Antibody Fv variants against a Rhodococcus S4 domain protein

The target is an RNA-binding S4 domain-containing protein from Rhodococcus, or possibly one domain of it: MEALVRDSLFGFLQESGLAGSGGEAAALLMEGLVRVDHRRVRSPRTPLRVGDVVSVAGTRSMAVFGVSPGGVRPVL

The starting binder is an antibody Fv: VH: QVQLQQSGPRLVRPSQTLSLTCAISGDSISAELSPWSWIRQSPSRGLEWLGRTSVKDPEINEYAVSVKSRITVNPDTSRNQFTLQLNSVTPEDTALYYCARAKITAVSGARVYWGQGTLVTVSS VL: QSALTQPASVSGSPGQSITISCTGTSSDPELIDSMTWYQQHPDKAPKVLLYYVSFRPSGVSSRFSGSKSGNTASLTISGLQAEDQADYHCSSPTSDNVRVFGGGTKLTVL

Binder residues carry H: for the heavy chain or L: for the light chain, target residues have no prefix, and numbering is sequential along each chain. Every structure and binding outcome here is predicted by computation, not measured.

The site centres on a target helix running from G22 to E31. CDR-H3 lies against A27, L28 and E31, while light-chain aromatic rings cover G23, A26, M30 and nearby F10. CDR-L1 and CDR-L3 meet a basic loop containing R40 and R42, and CDR-H1 and CDR-H2 reach the loop around G58. Each mutant is built on and compared with the reference, the best design so far, beginning with the starting Fv.

1. Given H:L33->I, L:Y52->V and L:R99->Y, the mutant is expected to fall far short of the reference in binding. In the reference, H:L33 rests on T59, L:Y52 touches F10, A26 and P44, and L:R99 forms a salt bridge with E31. The mutant cannot be placed reliably on the target. Losing the ring or the charge pair could be responsible, but the effects cannot be separated.

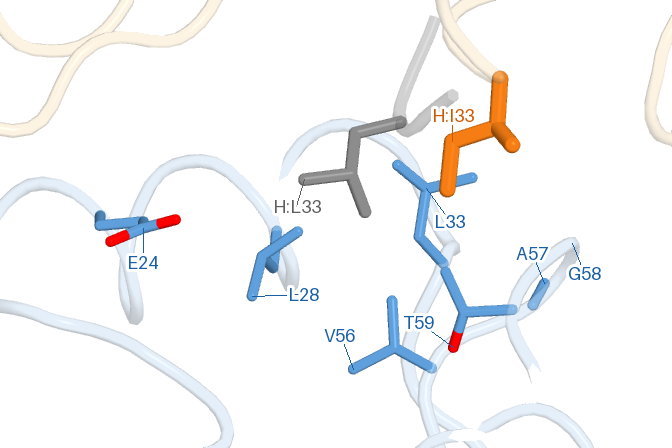
H:L33->I is shown near target A57, G58 and T59, with the old side chain gray, the new one orange and target residues blue. Throughout, dashed lines are the polar contacts of just the one model drawn; the text goes by what most predictions agree on, which may be fewer bonds.

2. For H:A106->P, L:E30->D and L:F55->E, the predicted effect on binding is strongly unfavorable. Originally, the H:A106 backbone hydrogen-bonds to S21 and E24, L:E30 pairs with R42, and L:F55 covers F10, G22, G23 and A26. No dependable complex emerges. One plausible cost is putting a carboxylate, which prefers water, against a nonpolar patch.

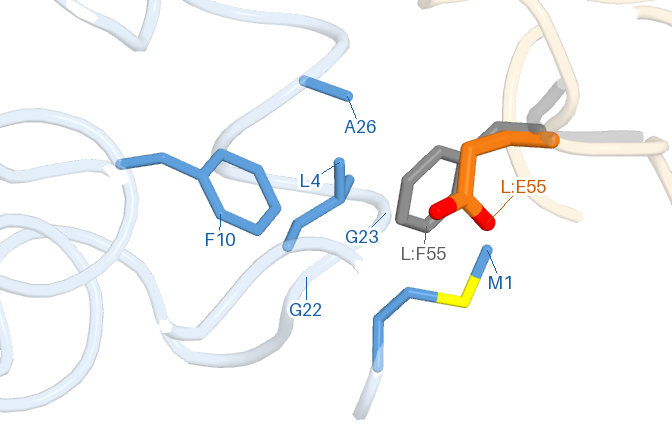
L:F55->E is overlaid on the reference pose beside target F10, G22, G23 and A26.

3. Introduced together, H:E59->G and L:S34->E give a lower predicted affinity. Glycine cannot keep the salt bridge from H:E59 to R35, and glutamate lacks the hydroxyl with which L:S34 can donate a hydrogen bond to the R42 backbone. Either loss may matter, though the mutant's own contacts are uncertain.

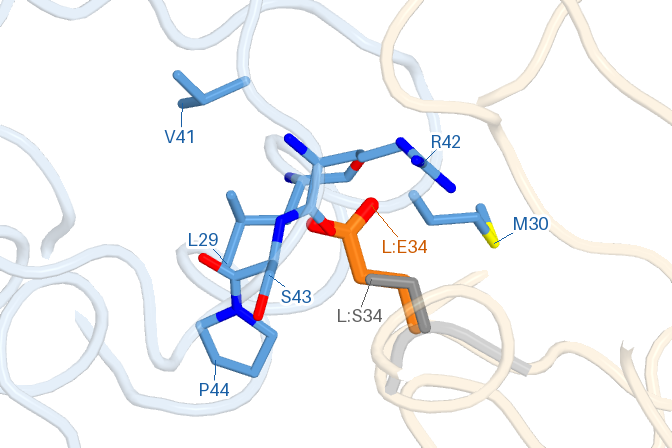
L:S34->E is overlaid on the reference pose near target M30, R42 and S43.

4. With H:I104->V alone, the mutant is expected to bind far less well than the reference. The isoleucine sits against A27, L28 and E31 on the helix. Valine is just one carbon smaller, yet leaves no well-defined binding arrangement, suggesting that this spot needs the full reach of isoleucine.

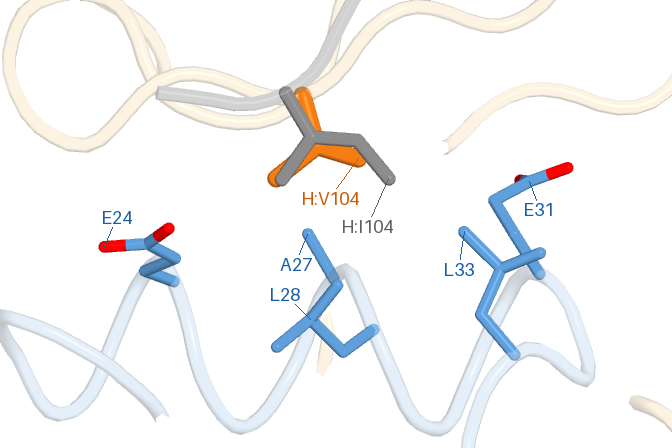
H:I104->V is shown with target A27, L28 and E31.

5. For H:G109->K, the computed verdict on binding is strongly unfavorable. The glycine only grazes G23, E24 and A27, and the lysine mutant has no reliable placement. In this background, a long side chain may crowd the helix or alter the shape of CDR-H3, since glycine permits backbone angles that other residues resist.

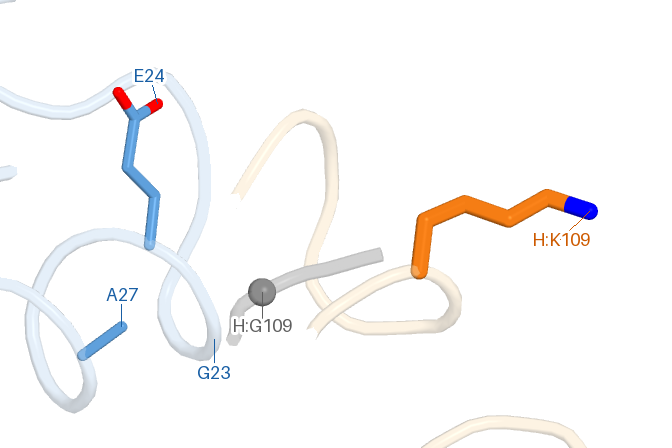
H:G109->K is overlaid on the reference pose beside target G23, E24 and A27.

6. Introducing L:Y51->L and L:R99->T severely compromises predicted affinity. L:Y51, a framework residue, hydrogen-bonds to the G23 backbone and lies across A26, A27 and M30. Leucine has neither its ring nor its hydroxyl, and threonine cannot replace the salt bridge from L:R99 to E31. Either could explain why no convincing complex is found.

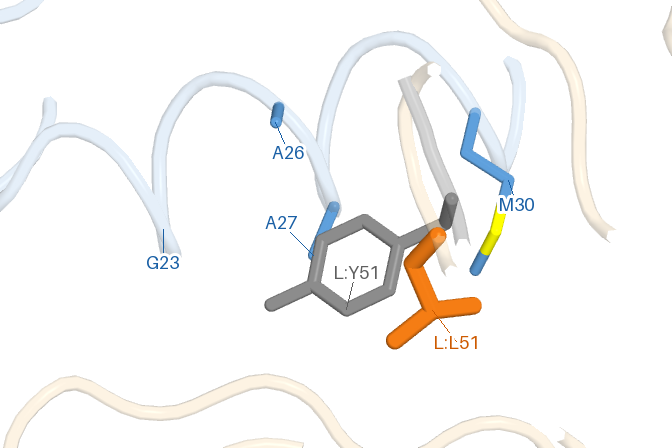
L:Y51->L is overlaid on the reference pose with target G23, A26, A27 and M30.

7. Given L:S54->N and L:F55->S, binding is expected to fall well below that of the reference. L:S54 has no consistent target contact, whereas L:F55 covers F10 and the start of the helix. The new contacts are unresolved, but loss of the ring is the likelier cause, in keeping with mutant 2.

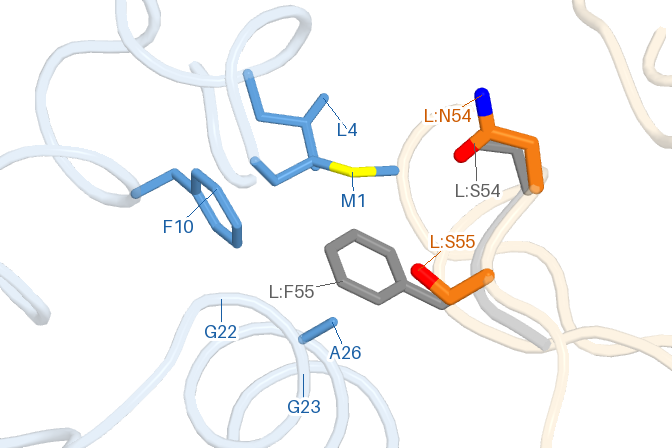
L:F55->S and L:S54->N are overlaid on the reference pose near target F10, G22, G23 and A26.

8. For L:T36->V, the binding prediction is strongly unfavorable. The threonine touches M30, and valine has nearly the same shape, with a methyl replacing the hydroxyl. Even so, the mutant finds no dependable position on the target. The contact with M30 does not explain so large an effect.

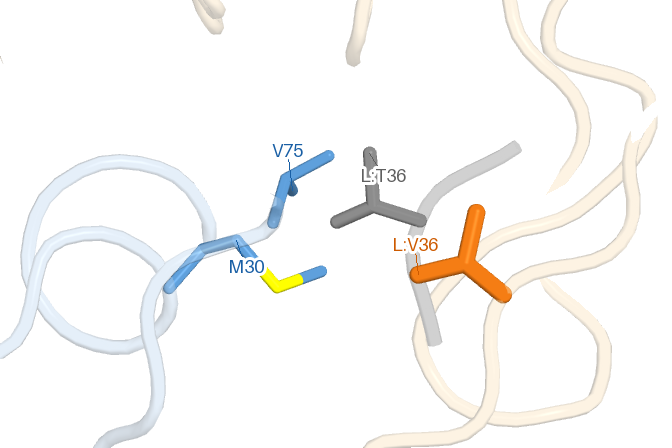
L:T36->V is shown with target M30 and V75.

9. Introduced into the binder, H:A110->L improves predicted affinity. Alanine rests on A27, while leucine brushes A27, M30 and E31. Elsewhere, H:E32 gains contact with T59, L:Y51 with G23 and L:Y52 with L29, although CDR-L1 loses its salt bridges to R42 and hydrogen bond to S43. Since the leucine's own contacts are light, the benefit may come from resettling the Fv on the helix. This mutant becomes the reference.

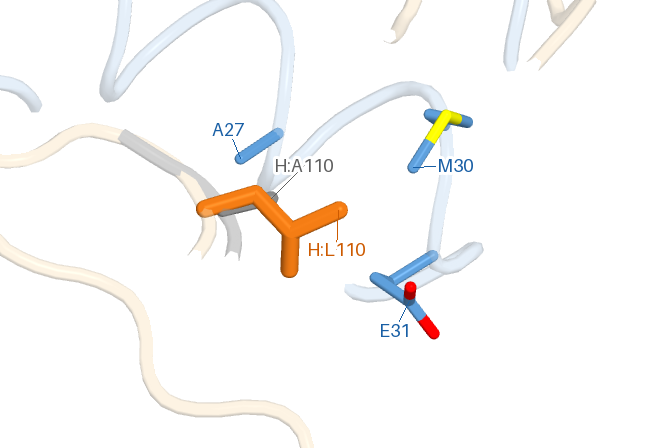
H:A110->L is shown with target A27, M30 and E31.

10. Given H:P35->L and L:D33->I, the mutant is expected to surpass the reference in binding. Proline scarcely reaches E31, whereas H:L35 packs against E31 and target L33. L:I33 trades the aspartate's salt bridge with R45 for packing against R42. L:E30 also regains its pairing with R42 and L:S34 meets M30, though L:R99 now lies near the like-charged R42. Added nonpolar contact probably helps, and both mutations are carried forward.

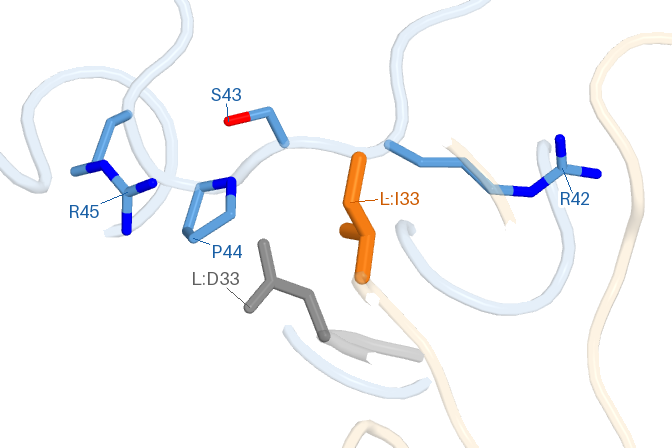
L:D33->I is shown with target R42, S43, P44 and R45.

11. For H:E32->L, L:Y52->I and L:F55->S, the predicted effect on binding is unfavorable. H:L32 gives up T59 and only skims G58. L:I52 retains A26, L29 and M30 but loses P44 and the tyrosine's hydrogen bond to the R42 backbone. L:S55 keeps just a glancing contact with A26. The L:E30 salt bridge and L:S34 packing just gained also disappear. Thinner aromatic coverage is a reasonable explanation, and the reference stands.

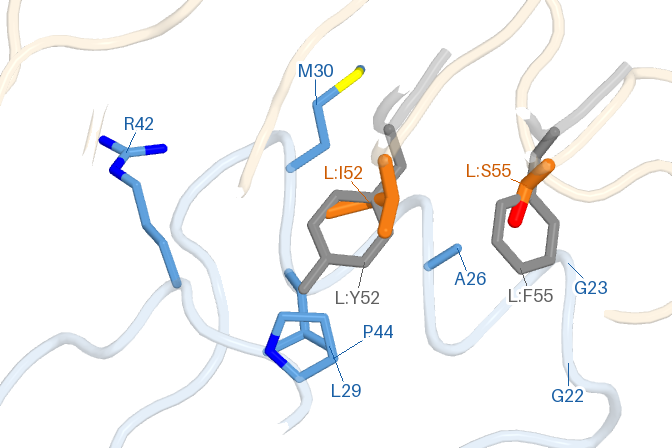
L:Y52->I and L:F55->S are shown with target A26, L29, M30, R42 and P44.

12. Introduced together, H:K56->R and H:G109->K leave predicted affinity about the same. Arginine touches G58 as lysine did, and H:K109 now leans on G23, which glycine only grazed. Compare mutant 5, where this lysine alone is very costly. Its effect appears to depend on context, either the mutations since adopted or the accompanying arginine. Neither change is kept.

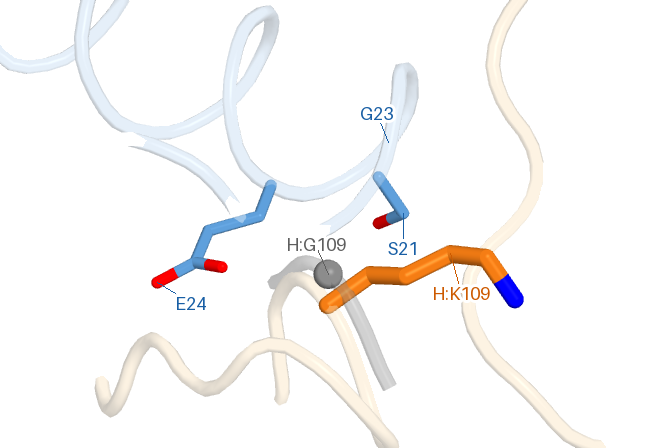
H:G109->K is shown with target S21, G23 and E24.

13. With H:D57->L, H:A106->R and L:T94->R, the mutant is expected to bind better than the reference. H:L57 exchanges a salt bridge with R35 and a hydrogen bond to G58 for packing against A57 and G58. H:R106 preserves the contacts with G20 and S21, adding a hydrogen bond to the G17 backbone and a salt bridge with E24. The L:R94 backbone hydrogen-bonds to R42, which threonine hardly reached. R40 gains L:E30 and L:S95 as partners but loses H:E62, while H:L35 and H:K56 lose target L33 and G58, respectively. Matching the charge of E24 may contribute, but no mutation is tested alone. All three are carried forward.

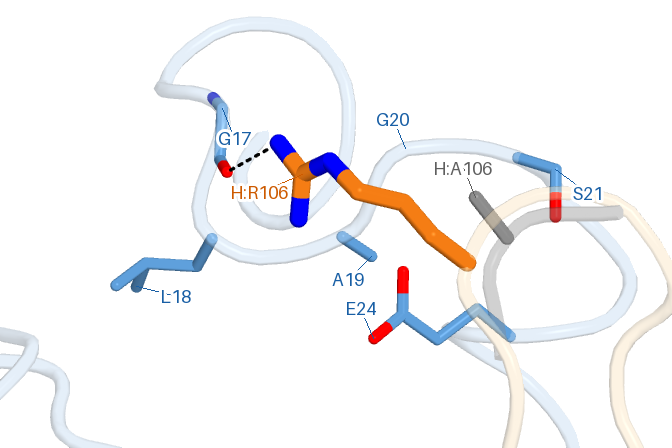
H:A106->R is shown with target G17, G20, S21 and E24.

14. For H:E32->S, H:L35->I and H:R106->P, the binding prediction is neutral. Serine drops a faint contact with G58, and isoleucine keeps the packing against E31. Proline loses the G17 hydrogen bond and E24 salt bridge, yet still touches E24 and bonds to S21 through its backbone. The salt bridge thus seems dispensable here, and proline need not be the cause of the drop in mutant 2. The reference is unchanged.

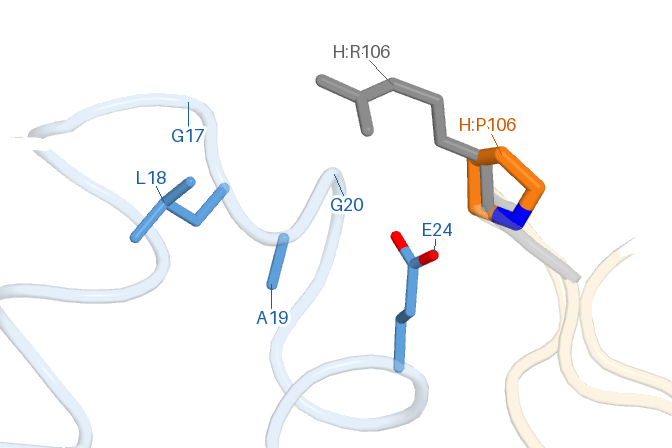
H:R106->P is shown with target G17, G20 and E24.

15. Introducing H:I104->F, L:Y51->M and L:S95->Y sharply lowers predicted affinity. In the reference, H:I104 fits against E24, A27, L28 and E31, L:Y51 hydrogen-bonds to G23 while covering the helix, and the L:S95 backbone bonds to R40. The mutant has no trustworthy placement. Phenylalanine may be too bulky and methionine lacks the hydroxyl, though the individual costs are unknown.

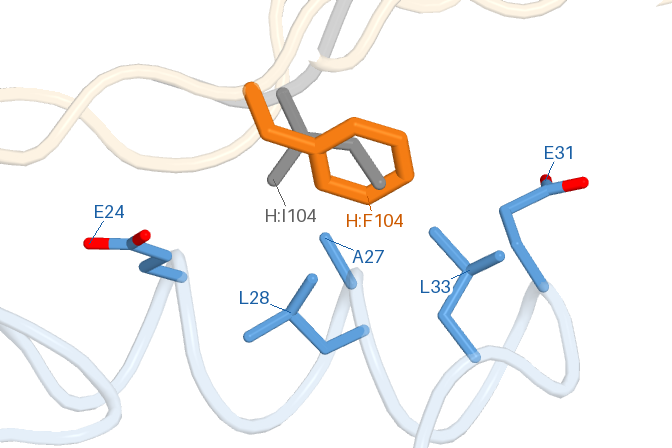
H:I104->F is shown with target E24, A27, L28 and E31.

The best design overall is mutant 13, which is predicted to bind far better than the start. It carries H:P35->L, H:D57->L, H:A106->R, H:A110->L, L:D33->I and L:T94->R.

Its sequence is: VH: QVQLQQSGPRLVRPSQTLSLTCAISGDSISAELSLWSWIRQSPSRGLEWLGRTSVKLPEINEYAVSVKSRITVNPDTSRNQFTLQLNSVTPEDTALYYCARAKITRVSGLRVYWGQGTLVTVSS VL: QSALTQPASVSGSPGQSITISCTGTSSDPELIISMTWYQQHPDKAPKVLLYYVSFRPSGVSSRFSGSKSGNTASLTISGLQAEDQADYHCSSPRSDNVRVFGGGTKLTVL

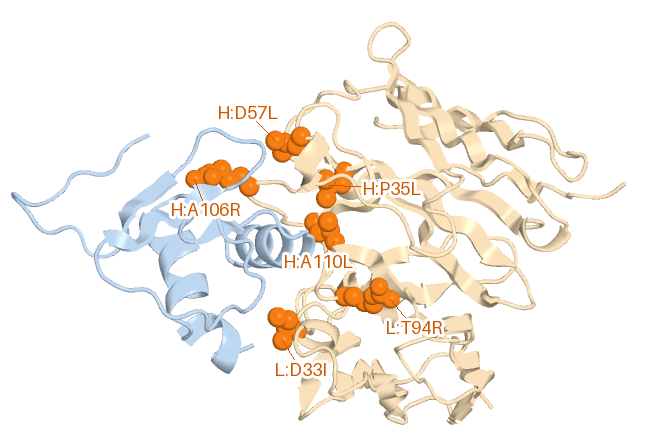
The whole final complex is shown with the target pale blue, the binder pale orange and side chains that differ from the start as orange spheres.

Against this target, the predictions favor a close, largely nonpolar fit over the central helix. That means isoleucine at H:104, leucine at H:110, and the rings of L:Y51, L:Y52 and L:F55, with the tyrosines also hydrogen-bonding to the target backbone. Single mutations support the choices at H:104 and H:110, while the evidence for the rings comes from combined changes.

Around this core, the favored combinations put aliphatic side chains at H:35, H:57 and L:33. H:106 accommodates arginine or, in a suitable background, proline, both keeping a backbone hydrogen bond to S21. The basic loop at R40 and R42 is met by acidic L:E30 and hydrogen bonds from CDR-L3. The predictions argue against shortening H:I104, replacing L:T36 with valine, or exchanging the light-chain rings for nonaromatic residues. They also suggest caution with lysine at H:109, whose cost depends on context, and with replacing L:R99 or L:S34, although neither of those is tested alone.